Biochemist: The target is a PAS domain-containing protein from Rhodospirillales: MTPKPSTVRAVELDIDCKRYPEIDRILAYWRAKKGDREFPSRADIDPLEFTRALPRVMMVEVSYDSLEFRYRVAGTGLFAMHGRDLTGKLARELEPPEFGALIHRHYAEAIERRAPILHLIELTVDYLATSYARIILPLSIDGKVIDRLITCEAHEDHALALQKFFRQAKA

The starting design is a 70-residue minibinder: SEELERLLRELGRKVEKPKRIAERRLREEIEEEGPVSPERQRQNEQRFRDGVQFIIDWFTDPFLDEVARQ

Modelled complex:
Amino acid sequence: MTPKPSTVRAVELDIDCKRYPEIDRILAYWRAKKGDREFPSRADIDPLEFTRALPRVMMVEVSYDSLEFRYRVAGTGLFAMHGRDLTGKLARELEPPEFGALIHRHYAEAIERRAPILHLIELTVDYLATSYARIILPLSIDGKVIDRLITCEAHEDHALALQKFFRQAKA
Amino acid sequence: SEELERLLRELGRKVEKPKRIAERRLREEIEEEGPVSPERQRQNEQRFRDGVQFIIDWFTDPFLDEVARQ
Repeated sequence: MTPKPSTVRAVELDIDCKRYPEIDRILAYWRAKKGDREFPSRADIDPLEFTRALPRVMMVEVSYDSLEFRYRVAGTGLFAMHGRDLTGKLARELEPPEFGALIHRHYAEAIERRAPILHLIELTVDYLATSYARIILPLSIDGKVIDRLITCEAHEDHALALQKFFRQAKA
Repeated sequence: SEELERLLRELGRKVEKPKRIAERRLREEIEEEGPVSPERQRQNEQRFRDGVQFIIDWFTDPFLDEVARQ
């Protein structure tokens, strides 16, 4: 049998499904900091308030010159999961190419909808099937233009399978 | 140069307090687990380092952004 190519897909979950405690906690924090505004700013966010999640959190810069998403701060736990340091990379550049394209599209969706989005991301390679949840939380300094995203991943019991996927997809 | 040294001192001041708070909170979180296997202990040491590094990076990032705007 020849190896199957990798597949990457996702489904959107109800943002209030309450299935992922780390995501639930950071979402509640984001809502509290925005108050009546549409979004909080980066300055409103204190990562000392969610220390348990930090290895799985990223902060992403939004560039509107050509609509790109660059990782500015990335939890080092994610380096082991994705097999590389993501800091400074564009979401579109993540490997395999279909994963980068999916992530770019999800971030663009959050920009268009001006709202948090929760996805379950499903990955398959060599009959290995695994998944993880990820939330996207928009930020804005001026209340009008989304200039940053905070993301948080929930890996549960799938960490080894995720590592295997990303290792195999880079080959 | 004197300007670079001044900027580095300012960065150090902005990161010092959040770093110390993160170290204390992460240590407390790990200690709440009580006695653990040697493997879990190594995992917890990594979680500690990862969390502290995230805090350093978070507070360093605006400073690097300011320098890059030259």

Where do they meet?

Structural biologist: Binder helix 1 runs past target L48, E49, T51 and R52. Helix 2 lays F54, I55 and W58 on a largely hydrophobic surface including target P47, L54, V57 and M59, flanked by target R42 and R72. All structures and binding outcomes here are computed predictions, not measurements. Each trial compares a binder swap with the reference, the best design so far.

Biochemist: Quick check on I21E: predicted gain, loss, or wash?

Structural biologist: A wash. Glutamate rests against target L48 as isoleucine does, so this helix 1 contact apparently doesn't require a fully hydrophobic side chain.

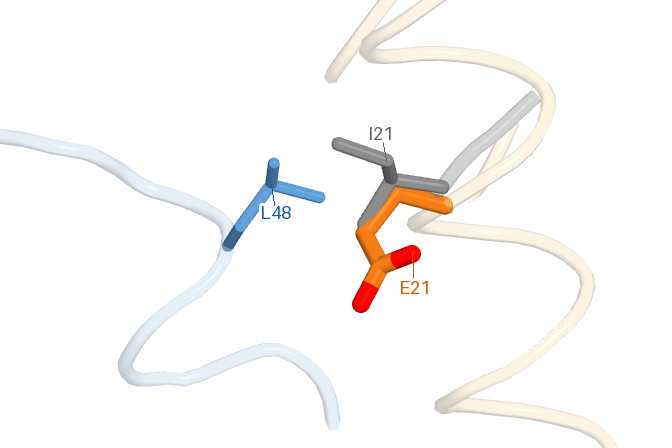
I21E beside target L48, with the old side chain gray, the new one orange and target residues blue. Throughout, dashed lines are the polar contacts of just the one model drawn; the discussion ignores those that don't recur across predictions.

Biochemist: Claim: E29D and the reference are predicted to bind about equally. True or false?

Structural biologist: True. The shorter acid on helix 1 still touches target R52 but gives up the hydrogen bond to target T51, which seems dispensable.

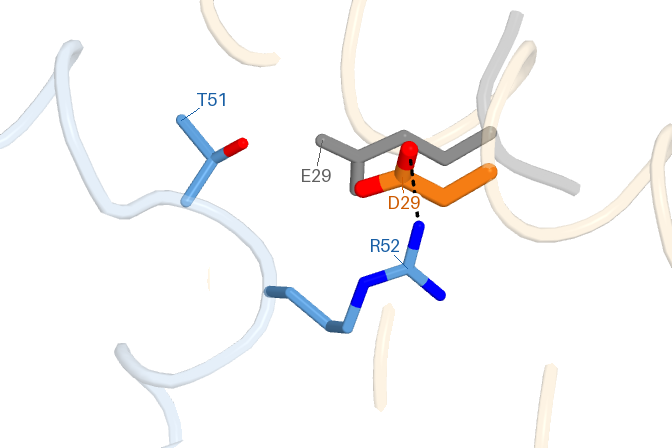
E29D with target T51 and R52.

Biochemist: If D65S were the only difference, would predicted binding remain the same?

Structural biologist: Yes. On helix 2, serine replaces a salt bridge to target R72 with a hydrogen bond and removes a negative charge near target E61. Those effects may cancel.

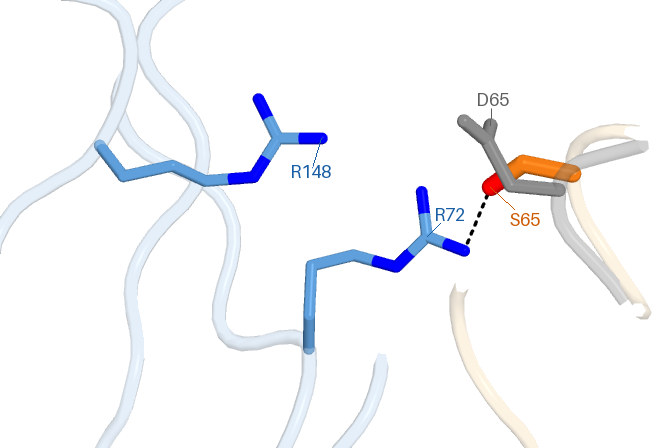
D65S with target R72 and R148.

Biochemist: Is I55F a predicted gain, loss, or wash?

Structural biologist: A loss. Phenylalanine keeps isoleucine's contacts with target P47, L48 and L54 and adds target T51. But binder I21 and E29 lose packing, and binder R25 loses its hydrogen bond to target L48, lying against it instead. The larger ring may push helix 1 out of position.

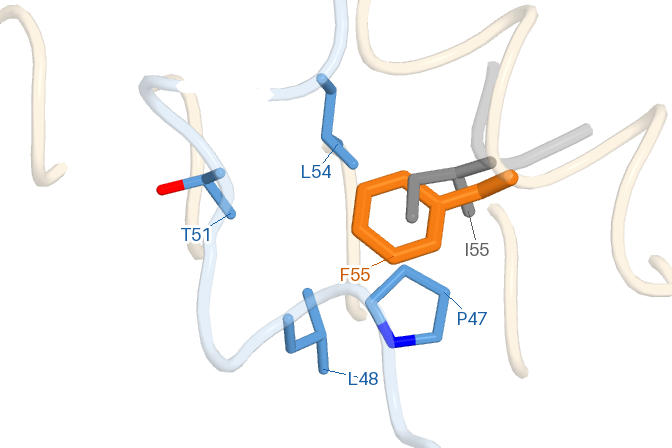
I55F among target P47, L48, T51 and L54.

Biochemist: True or false: E29S roughly matches the reference in modelled binding.

Structural biologist: True. Serine trades glutamate's hydrogen bond to target T51 and packing against target R52 for a hydrogen bond to that arginine. A small polar residue appears sufficient.

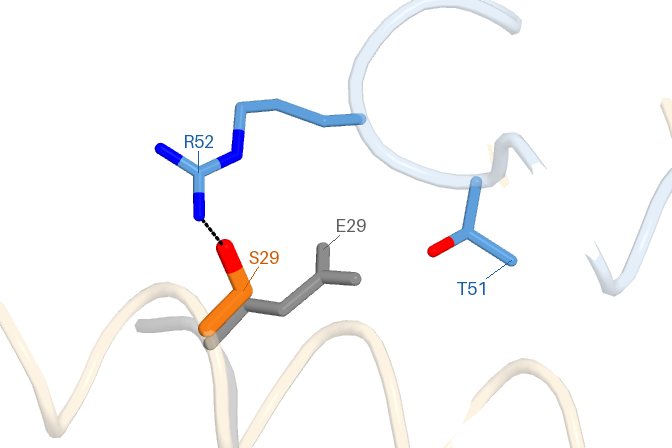
E29S with target T51 and R52.

Biochemist: With Q53A alone, would expected binding stay the same?

Structural biologist: It would. Both residues only graze target T76 from helix 2, so removing the amide probably sacrifices little.

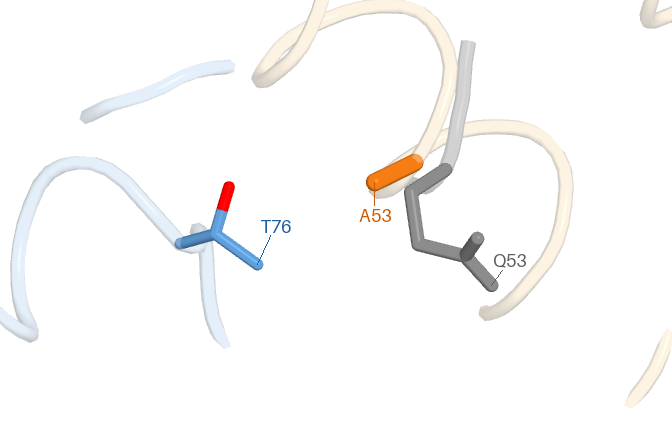
Q53A beside target T76.

Biochemist: What's the prediction for Q46R: gain, loss, or wash?

Structural biologist: A wash. Neither side chain at this helix 2 position holds a lasting target contact, and the added charge finds no partner across the interface.

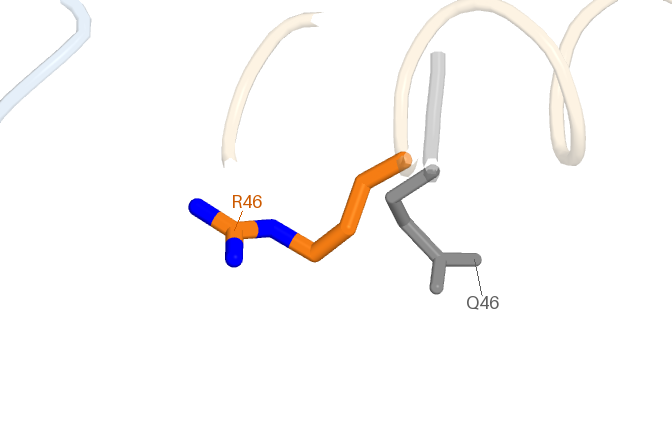
Q46R, with no target residue near enough to draw.

Biochemist: Claim: R25Q leaves predicted binding about equal. True?

Structural biologist: True. Glutamine on helix 1 preserves the hydrogen bond to the backbone of target L48 but loses the salt bridge to target E49. That bridge may add little, as is common where water competes for charges.

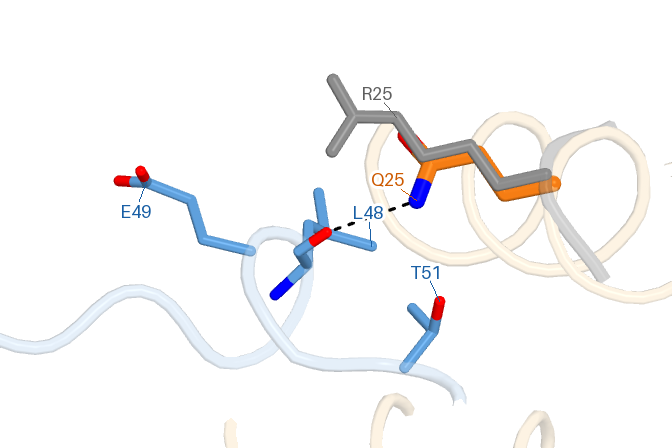
R25Q with target L48, E49 and T51.

Biochemist: If only P18D changed, would computed binding hold steady?

Structural biologist: No, it would decrease. Either residue merely brushes target L48 from helix 1. Elsewhere, binder E32 loses its salt bridge to target R52, binder R47 approaches that same arginine, and binder F59 meets target P47. Replacing proline may alter how the helix sits, though the local contacts don't establish a cause.

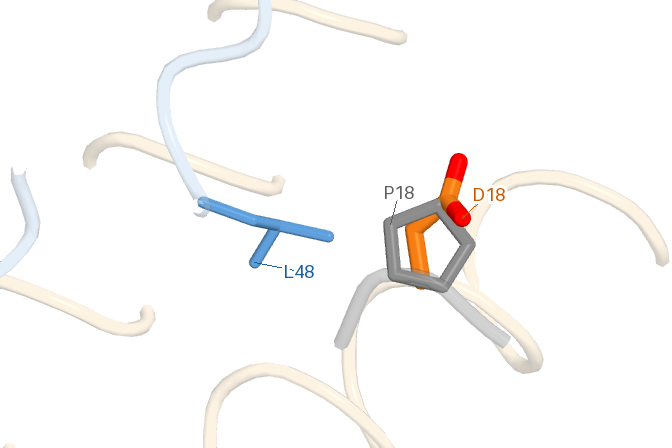
P18D beside target L48.

Biochemist: Quick check on D57N: modelled gain, loss, or wash?

Structural biologist: A wash. Acid and amide alike skim target V73 from helix 2, suggesting the charge is unnecessary.

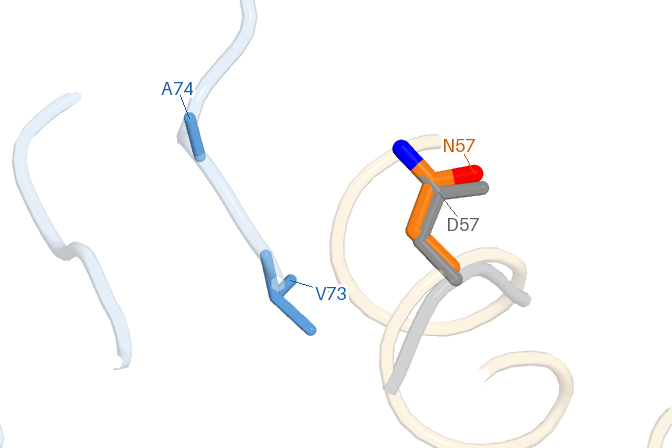
D57N with target V73 and A74.

Biochemist: True or false: E29Y and the reference have similar predicted affinity.

Structural biologist: True. Tyrosine lies against target R52 without glutamate's hydrogen bond to target T51. With aspartate and serine also tolerated, this position seems undemanding about size and charge.

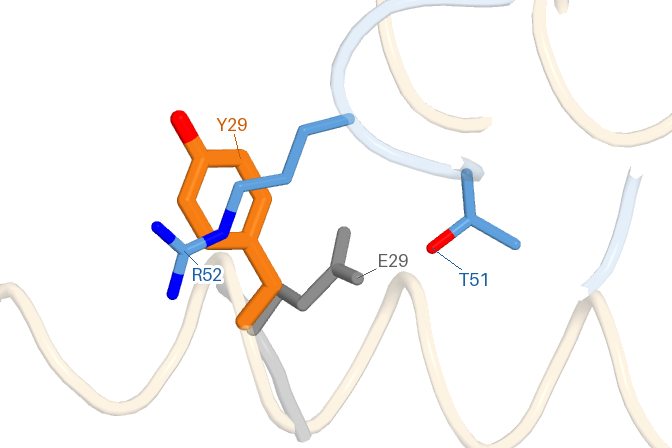
E29Y with target T51 and R52.

Biochemist: Would G51L alone leave predicted binding unchanged?

Structural biologist: No, it would fall. Glycine on helix 2 sits just within reach of target L54. Leucine contacts target T51, while binder E29 and E32 lose their hold on the target's T51 and R52 patch. As with I55F, added bulk may crowd out helix 1.

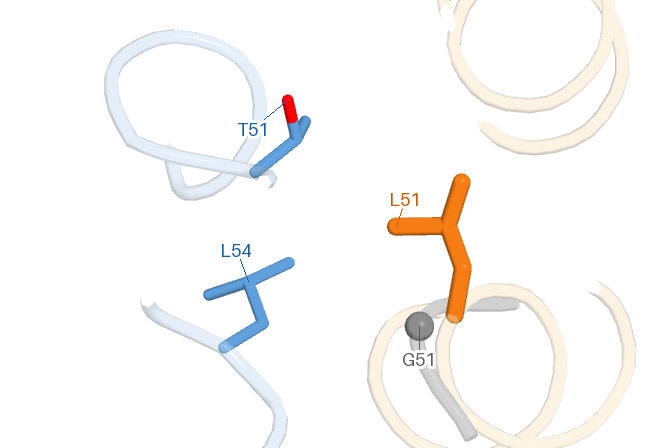
G51L with target T51 and L54.

Biochemist: And P62Q: computed gain, loss, or wash?

Structural biologist: A gain, and it joins the reference. Glutamine packs against target R42, as proline does. Binder F59 gains contact with target P47, binder W58 leaves target R42, and binder D65 loses both its bridge to target R72 and its proximity to target E61. Glutamine restores a backbone hydrogen bond donor, so it plausibly lets helix 2 settle better.

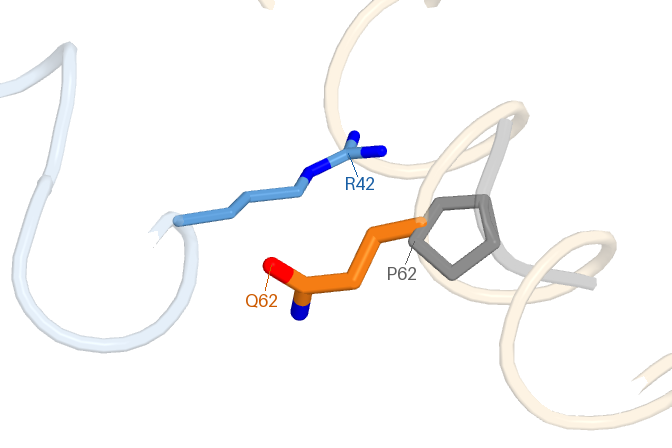
P62Q beside target R42.

Biochemist: Claim: adding R69F to this reference leaves expected binding about equal. True or false?

Structural biologist: True. Arginine, near the end of helix 2, scarcely reaches target I141, and phenylalanine finds no stable contact. Binder D65 regains its bridge to target R72 without evident benefit.

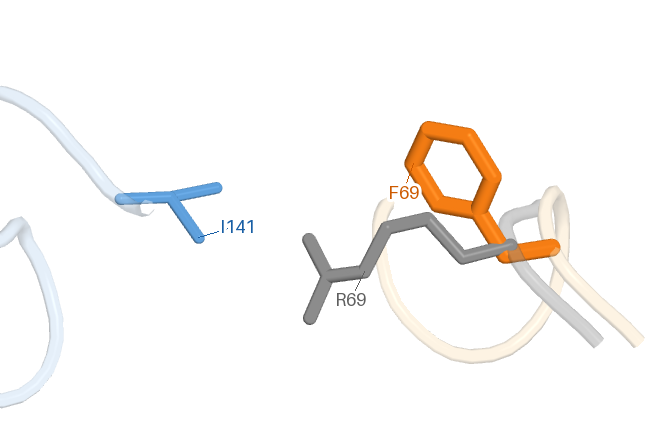
R69F with target I141.

Biochemist: If A22V were the only difference, would modelled binding remain the same?

Structural biologist: Yes. Valine on helix 1 turns a glancing contact with target L48 into packing, but the extra hydrophobic contact brings no clear advantage.

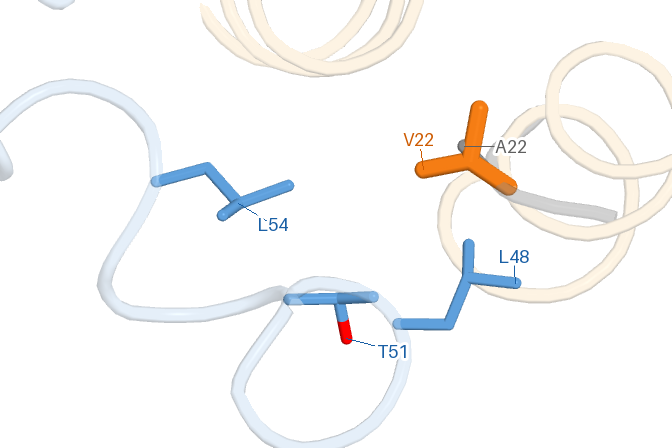
A22V with target L48, T51 and L54.

Biochemist: For V15L, is the prediction gain, loss, or wash?

Structural biologist: A gain, so it is carried forward with P62Q. Neither residue at this helix 1 position steadily touches the target. Packing actually recedes between binder L26 and target T51, binder F54 and target P47, and binder D61 and target V73. The contacts don't explain the gain; leucine's greater helix propensity might help the binder's own fold.

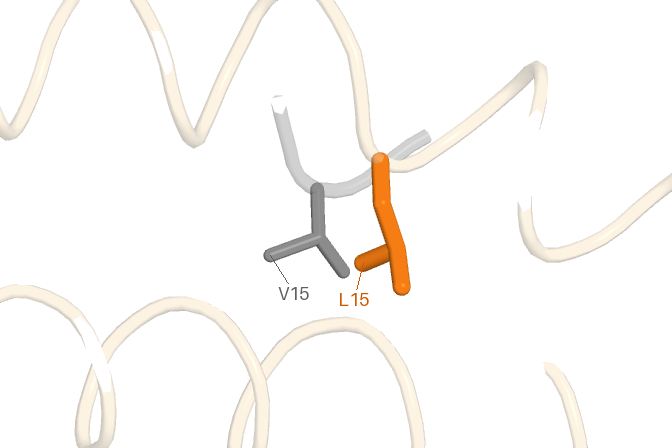
V15L, with no target residue near enough to draw.

Biochemist: Claim: L26I and the reference are expected to bind about equally. True or false?

Structural biologist: True, so the reference stands. Isoleucine on helix 1 nestles against target T51, which leucine now only grazes. Helix 2 gains packing with target P47, P55 and V73 and loses it with target A74, apparently to little net effect.

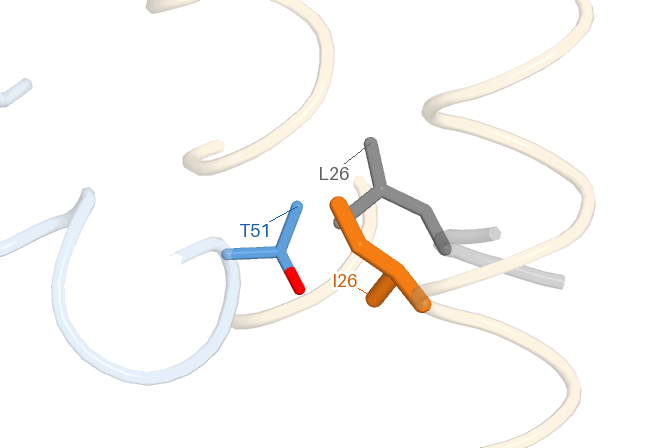
L26I beside target T51.

Biochemist: Which design is best overall?

Structural biologist: V15L+P62Q, which is predicted to bind far better than the start, with a confidently modelled interface. Its sequence is: SEELERLLRELGRKLEKPKRIAERRLREEIEEEGPVSPERQRQNEQRFRDGVQFIIDWFTDQFLDEVARQ

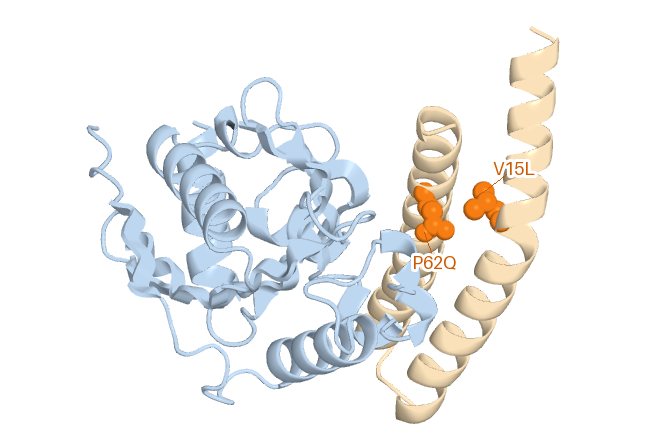
The final complex, with the target pale blue, the binder pale orange and the V15L+P62Q side chains as orange spheres.

Biochemist: What does this target want from a binder?

Structural biologist: The predictions favor a design centered on a hydrophobic face of helix 2. Binder F54 covers target L54, V57 and V73 through G75; binder I55 meets target P47, L48 and L54; and binder W58 contacts target I45, P47, M59 and I150. Around them, binder D61 pairs with target R42 and R72, binder E32 pairs with target R52, and binder D50 hydrogen-bonds to target T76. Of these binder residues only I55 is varied, so the case for the aromatics and acids rests on modelled contacts.

The predictions also favor glutamine over proline at binder position 62 and leucine over valine at 15, perhaps for their effect on helix shape. Binder positions 21, 25, 29 and 65 touch the target but tolerate the alternatives tried. Avoid aspartate in place of binder P18, and avoid extra bulk near target T51 from helix 2: the predictions prefer glycine to leucine at binder position 51, and isoleucine to phenylalanine at 55.